A surface that mixes aliphatic side chains with amides and carboxylates sets a binder two tasks: to cover the nonpolar groups closely, and to replace the hydrogen bonds that polar groups lose when water leaves. The site considered here, on a carrier domain-containing protein from Pseudomonadota, was such a surface, formed by helices and adjoining loops. The binder was a nanobody, with residues numbered sequentially along each chain. All structures and changes in binding were computed, and none was measured.

Target sequence: MPLQNQLIEMLAQILQLNASSVIIMDGGTPLLGAIPEFDSMAVVTIITALEERFGFVVDDDEIDASVFETVGSLTVFVEAKLQEG

Starting nanobody: EVQLVESGGGLVQAGGSLRLFCAASGFEVSDYIMAWLRQAPGKRREWVALILSLGLILYADSVKDRFTISRDNAKNTVSLQMNSLKPEDTAIYFCARNRSGGEYLWGQGTQVTVSS

In the starting model, the nanobody's CDR2 loop surrounded the target's Glu9, hydrogen bonding to it through the backbone of residues 53 to 56. The binder's Trp47, Leu50, Leu58 and Tyr104 covered a nonpolar patch formed by the target's Ala19, Val22 and Ile23, while its Asp31 and Asn98 bonded to the target's Asn5. Each trial was compared with the baseline, the best design up to that point.

The first trial, L52F, scored far below the baseline. Leu52 in CDR2 had rested against the target's Glu9 and Val22, and with phenylalanine no reliable binding pose emerged. A rigid ring may have been too bulky for the space.

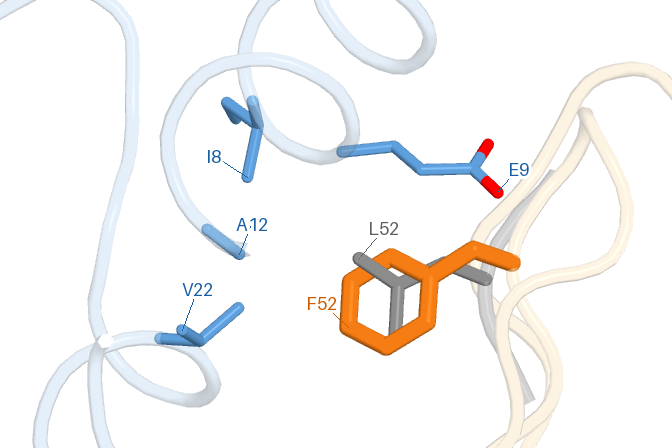
L52F is shown with the target's Ile8, Glu9, Ala12 and Val22, with the old side chain in gray, the new one in orange and target residues in blue. These views use one predicted model apiece and draw its polar contacts as dashes; only those that persist from model to model count as bonds in the text.

With Y32Q, in CDR1, predicted affinity decreased sharply. Tyrosine and glutamine both only grazed the target's Asn5, but the hydrogen bond from the binder's Asn98 to Asn5 disappeared. The ring may therefore have served to hold neighboring binder residues in place.

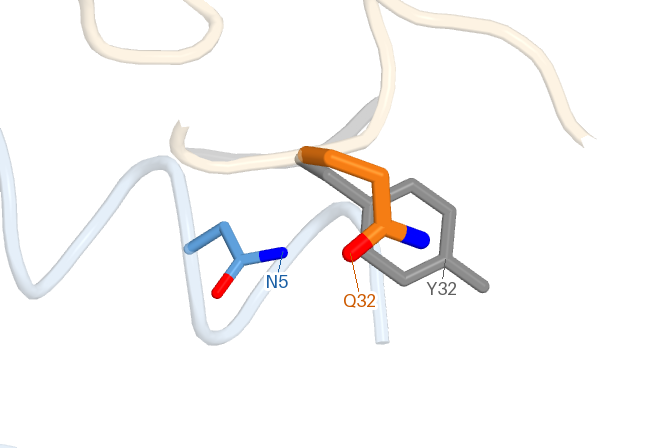
Y32Q is shown beside the target's Asn5.

The predicted effect of L52Y was strongly negative. Leucine's packing against the target's Glu9 and Val22 gave way to an uncertain pose. A hydroxyl that could in principle bond to the glutamate apparently did not make the ring acceptable.

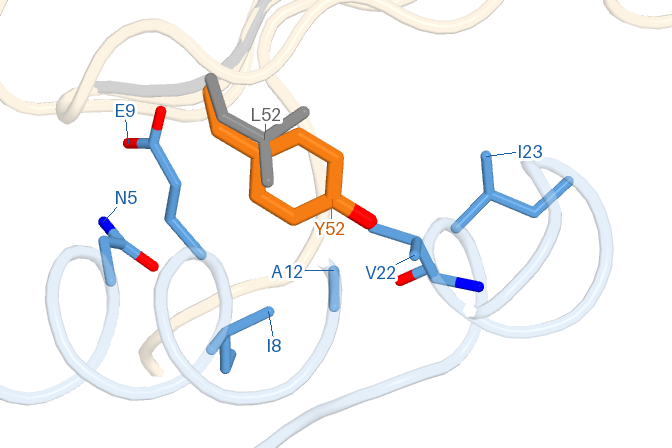
L52Y, laid onto the earlier design's pose, is shown with target residues including Glu9 and Val22.

L52V also scored far below the baseline, and the model could not place it with confidence. Valine is shorter than leucine and branches nearer the backbone, so it may have fallen short of the target's Glu9 and Val22. The position seemed to require a particular shape as well as nonpolar character.

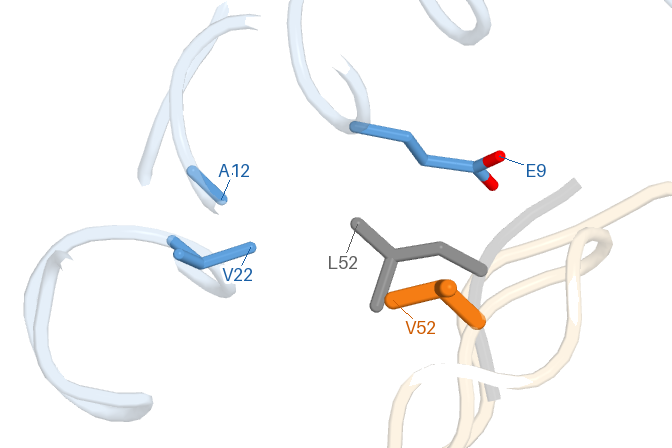
L52V is shown with the target's Glu9, Ala12 and Val22.

For G55N/Y104F, the predicted effect was large and negative. The backbone of Gly55 had bonded to the target's Glu9, and Tyr104 in CDR3 had lain against the target's Ile23. The variant had no dependable pose, and this trial alone could not apportion the loss between the edits.

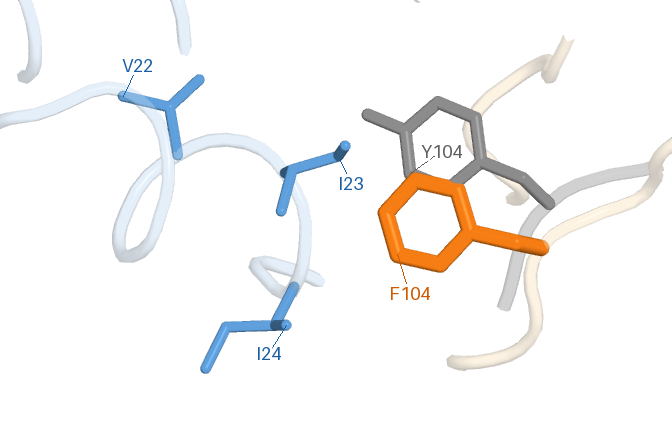
Y104F is shown with the target's Val22, Ile23 and Ile24.

S53P/L54G increased predicted affinity and became the baseline. Proline, which lacks an amide hydrogen, gave up the backbone bond from Ser53 to the target's Glu9 and packed against the target's Asn5 instead. Glycine kept the backbone bond at position 54 while shedding leucine's contacts with the target's Gln6, Glu9 and Arg53. A rigid residue beside a flexible one may have suited the turn, although neither edit was tested alone.

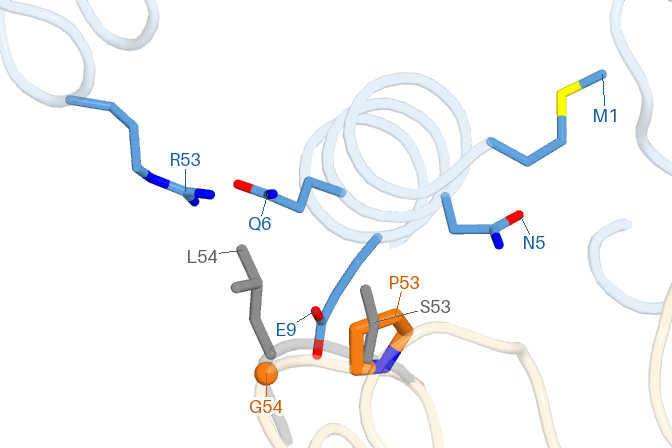
S53P/L54G is shown with target residues including Asn5, Gln6, Glu9 and Arg53.

Y104I scored below the new baseline, in which Tyr104 both packed against the target's Ile23 and hydrogen bonded to its backbone. Isoleucine merely brushed the target's Ile23 and Ile24. The binder's Gly102 also lost its backbone bond to the target's Asp26, while Arg99 gained packing and a salt bridge there. The new ion pair seemingly did not repay the loss of the ring's broad contact.

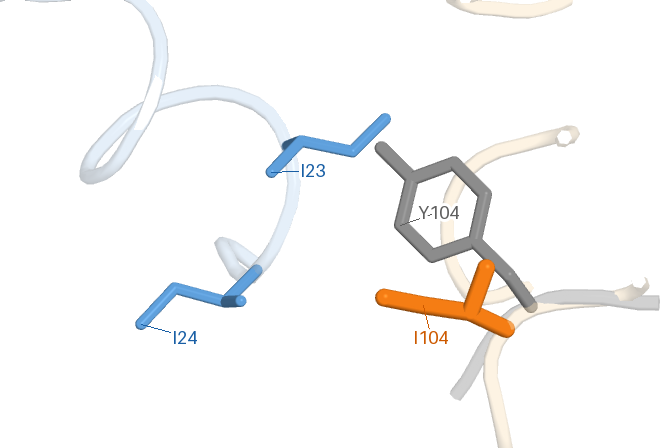
Y104I is shown with the target's Ile23 and Ile24.

The predicted effect of Y104F alone was positive, and the edit was carried forward. Phenylalanine preserved the packing on the target's Ile23, although the tyrosine's hydrogen bond was lost, as was the bond from the binder's Gly102 to the target's Asp26. The ring thus appeared to be the useful part, and the hydroxyl may have cost more to desolvate than its bond returned. This also cast suspicion on G55N in the earlier pair, though that baseline had differed.

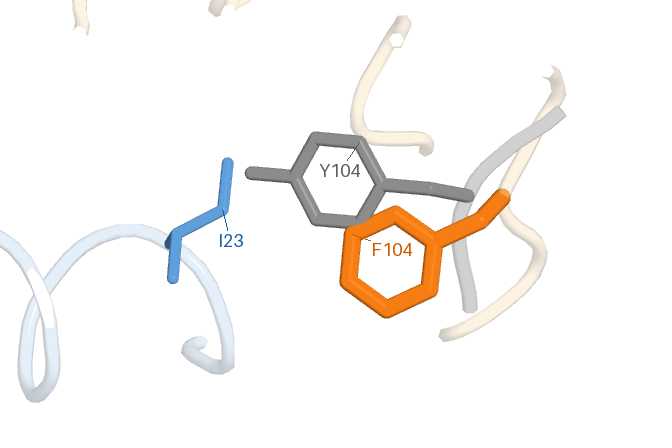
Y104F is shown with the target's Ile23.

Predicted affinity decreased with G54Q/F104P. Gln54 kept the backbone bond to the target's Glu9, packed on Glu9 and Arg53, and hydrogen bonded to that arginine, while Pro104 still touched the target's Ile23. Elsewhere, the binder's Trp47 moved from Ile23 to the target's Ala19 and Ser20, and its Tyr32 met the target's Met1. The added contacts brought no net benefit, perhaps because the nonpolar packing had shifted, but neither edit could be singled out.

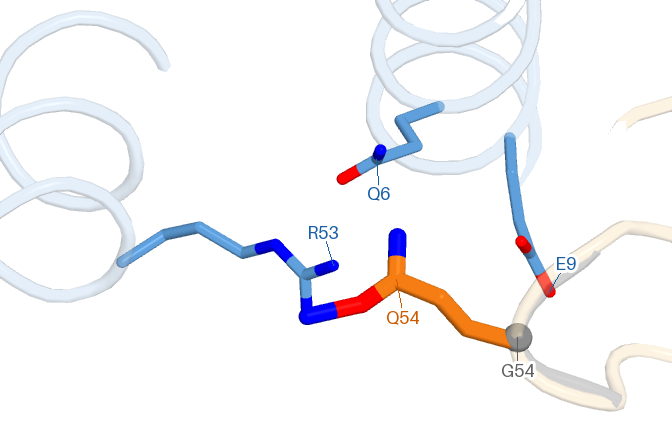
G54Q is shown with the target's Gln6, Glu9 and Arg53.

L52F/G101R scored far below the baseline and yielded no trustworthy pose. Leu52 had packed on the target's Glu9, whereas Gly101 in CDR3 had by then no persistent contact. The earlier result for L52F offered a sufficient explanation, leaving the arginine's effect unknown.

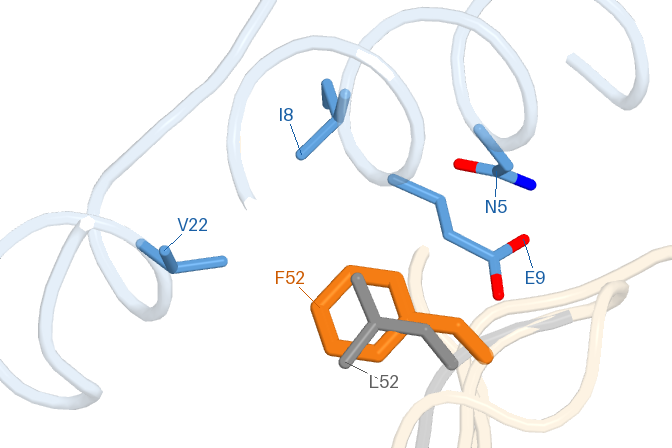
L52F is shown with the target's Asn5, Ile8, Glu9 and Val22.

Y32T brought a large decrease in predicted affinity. The pose became uncertain, although Tyr32 had made only marginal contact with the target's Asn5. Direct contacts did not explain this, but two smaller polar replacements had now fared badly, consistent with a structural role for the ring.

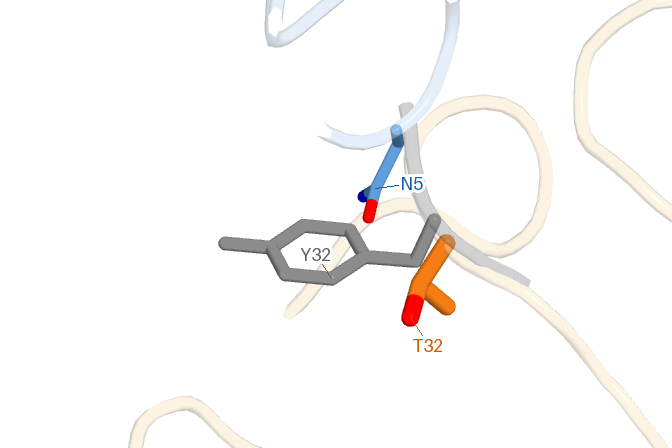
Y32T is shown beside the target's Asn5.

The predicted effect of G55H was strongly negative. Histidine retained glycine's backbone bond to the target's Glu9, so the contacts gave no reason for the loss. Together with G55N, the result suggested that the turn depended on glycine's small size or conformational freedom.

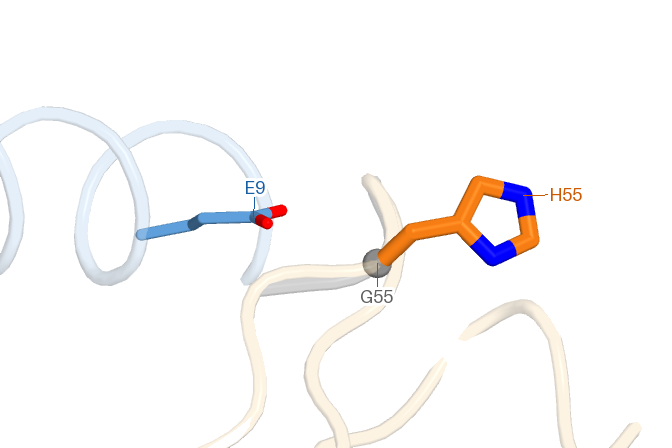
G55H is shown with the target's Glu9.

With L52K/F104W, predicted affinity fell steeply. The edits altered the residues that packed on the target's Glu9 and Ile23, respectively, and no credible pose remained. Lysine might have been expected to pair with the glutamate, but nothing supported such a bridge. Either the loss of leucine's shape or the bulk of tryptophan could have been responsible.

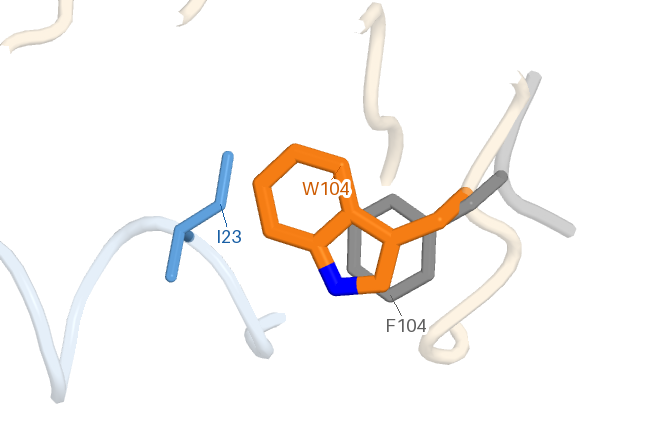
F104W, laid onto the earlier design's pose, is shown with the target's Ile23.

L56G/F104T scored far below the baseline. Leu56 had bonded to the target's Glu9 through its backbone and covered Glu9, Ala12 and Gln13 with its side chain, while Phe104 had covered the target's Ile23. Removing nonpolar bulk from both regions plausibly explained the unresolved pose, though the separate costs were unknown.

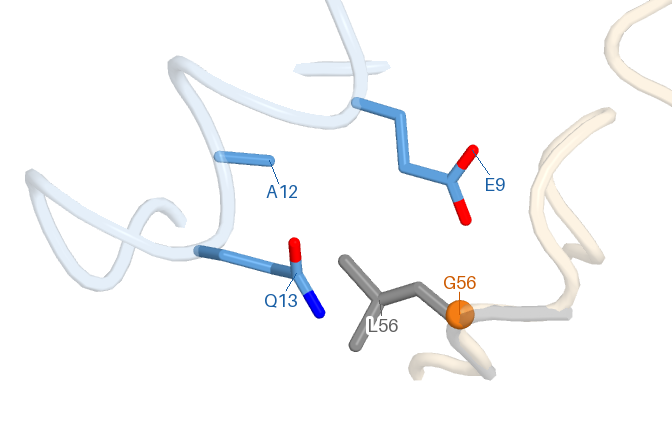
L56G, laid onto the earlier design's pose, is shown with the target's Glu9, Ala12 and Gln13.

Y59F left predicted affinity essentially unchanged and was not retained. Tyr59 in CDR2 had scarcely reached the target's Ala19, and phenylalanine made no lasting contact, although the binder's Phe104 gained packing on the target's Ile24. The hydroxyl at this peripheral position appeared to matter little.

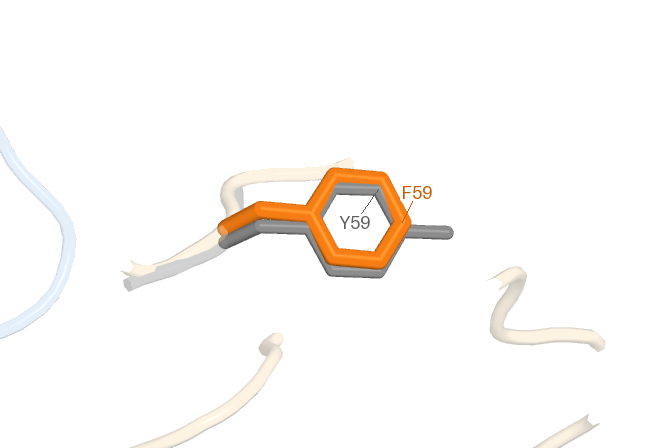
Y59F is shown with no target residue close enough to be drawn.

S100Q, in CDR3, scored above the baseline and replaced it. Serine had lightly touched the target's Met1, and the longer glutamine lightly touched the target's Asn5. The binder's Phe104 again gained contact with the target's Ile24, but that had also happened with Y59F, to no predicted benefit. The contacts therefore left the gain largely unexplained.

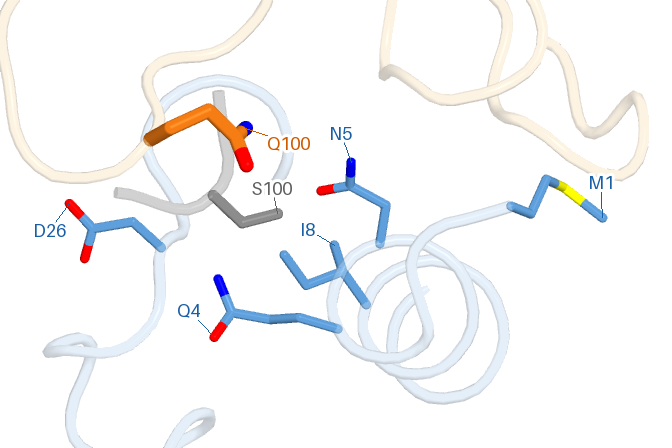
S100Q is shown with the target's Met1, Gln4, Asn5, Ile8 and Asp26.

On this baseline, L52F had a strongly negative predicted effect. A pose was obtained, in which phenylalanine contacted the target's Glu9, Ala12 and Val22, where leucine had packed on Glu9 alone. However, the binder's Arg99 lost its hydrogen bond to the backbone of the target's Ile24. The larger ring may have displaced the nanobody enough to disturb a separate part of the interface.

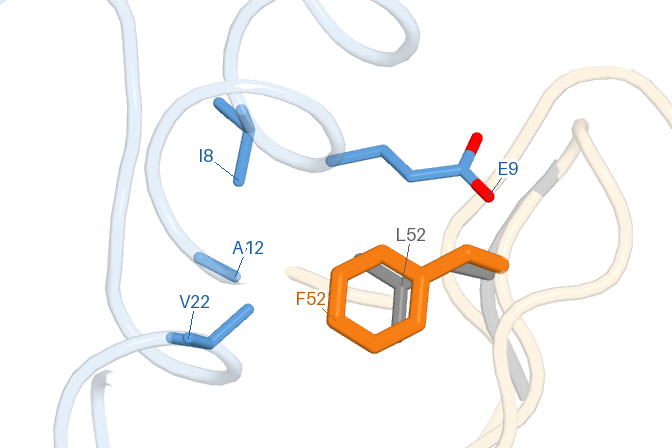
L52F is shown with the target's Ile8, Glu9, Ala12 and Val22.

The best design overall carried S53P/L54G/S100Q/Y104F. It scored far above the starting nanobody, and its interface was predicted with confidence.

Final nanobody: EVQLVESGGGLVQAGGSLRLFCAASGFEVSDYIMAWLRQAPGKRREWVALILPGGLILYADSVKDRFTISRDNAKNTVSLQMNSLKPEDTAIYFCARNRQGGEFLWGQGTQVTVSS

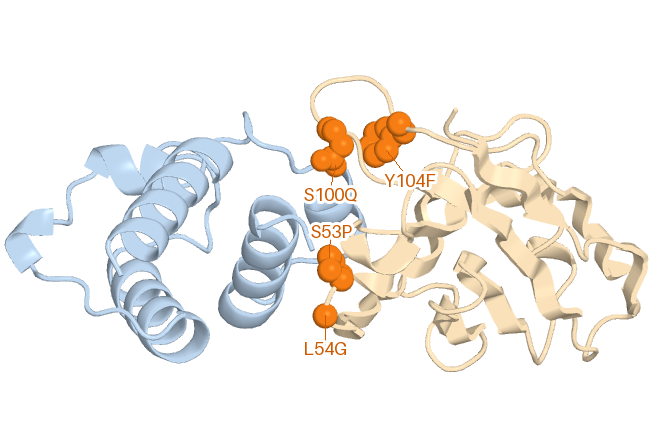
The final complex is shown with the target in pale blue, the binder in pale orange and the side chains that differ from the start as orange spheres.

The predictions favored a binder that met the target's Glu9 with backbone hydrogen bonds from Gly54, Gly55 and Leu56, in a turn preceded by Pro53. Leucine was preferred at binder position 52 over every larger, smaller or charged alternative tried, and Leu56 extended the cover to the target's Ala12 and Gln13. The target's Ala19, Val22, Ile23 and Ile24 were matched by nonpolar side chains from the binder's Trp47, Leu50, Leu58 and Phe104. The first three were never varied, and at position 104 a plain phenyl ring fared best.

Polar contacts completed the modelled interface, with the binder's Asp31 backbone and Asn98 bonding to the target's Asn5, and its Arg99 engaging the target's Ile24 backbone and Asp26. Glutamine was favored over serine at binder position 100. The predictions argued against replacing Leu52, adding a side chain at Gly55, or exchanging Tyr32 for a smaller polar residue, however slight its direct contact with the target.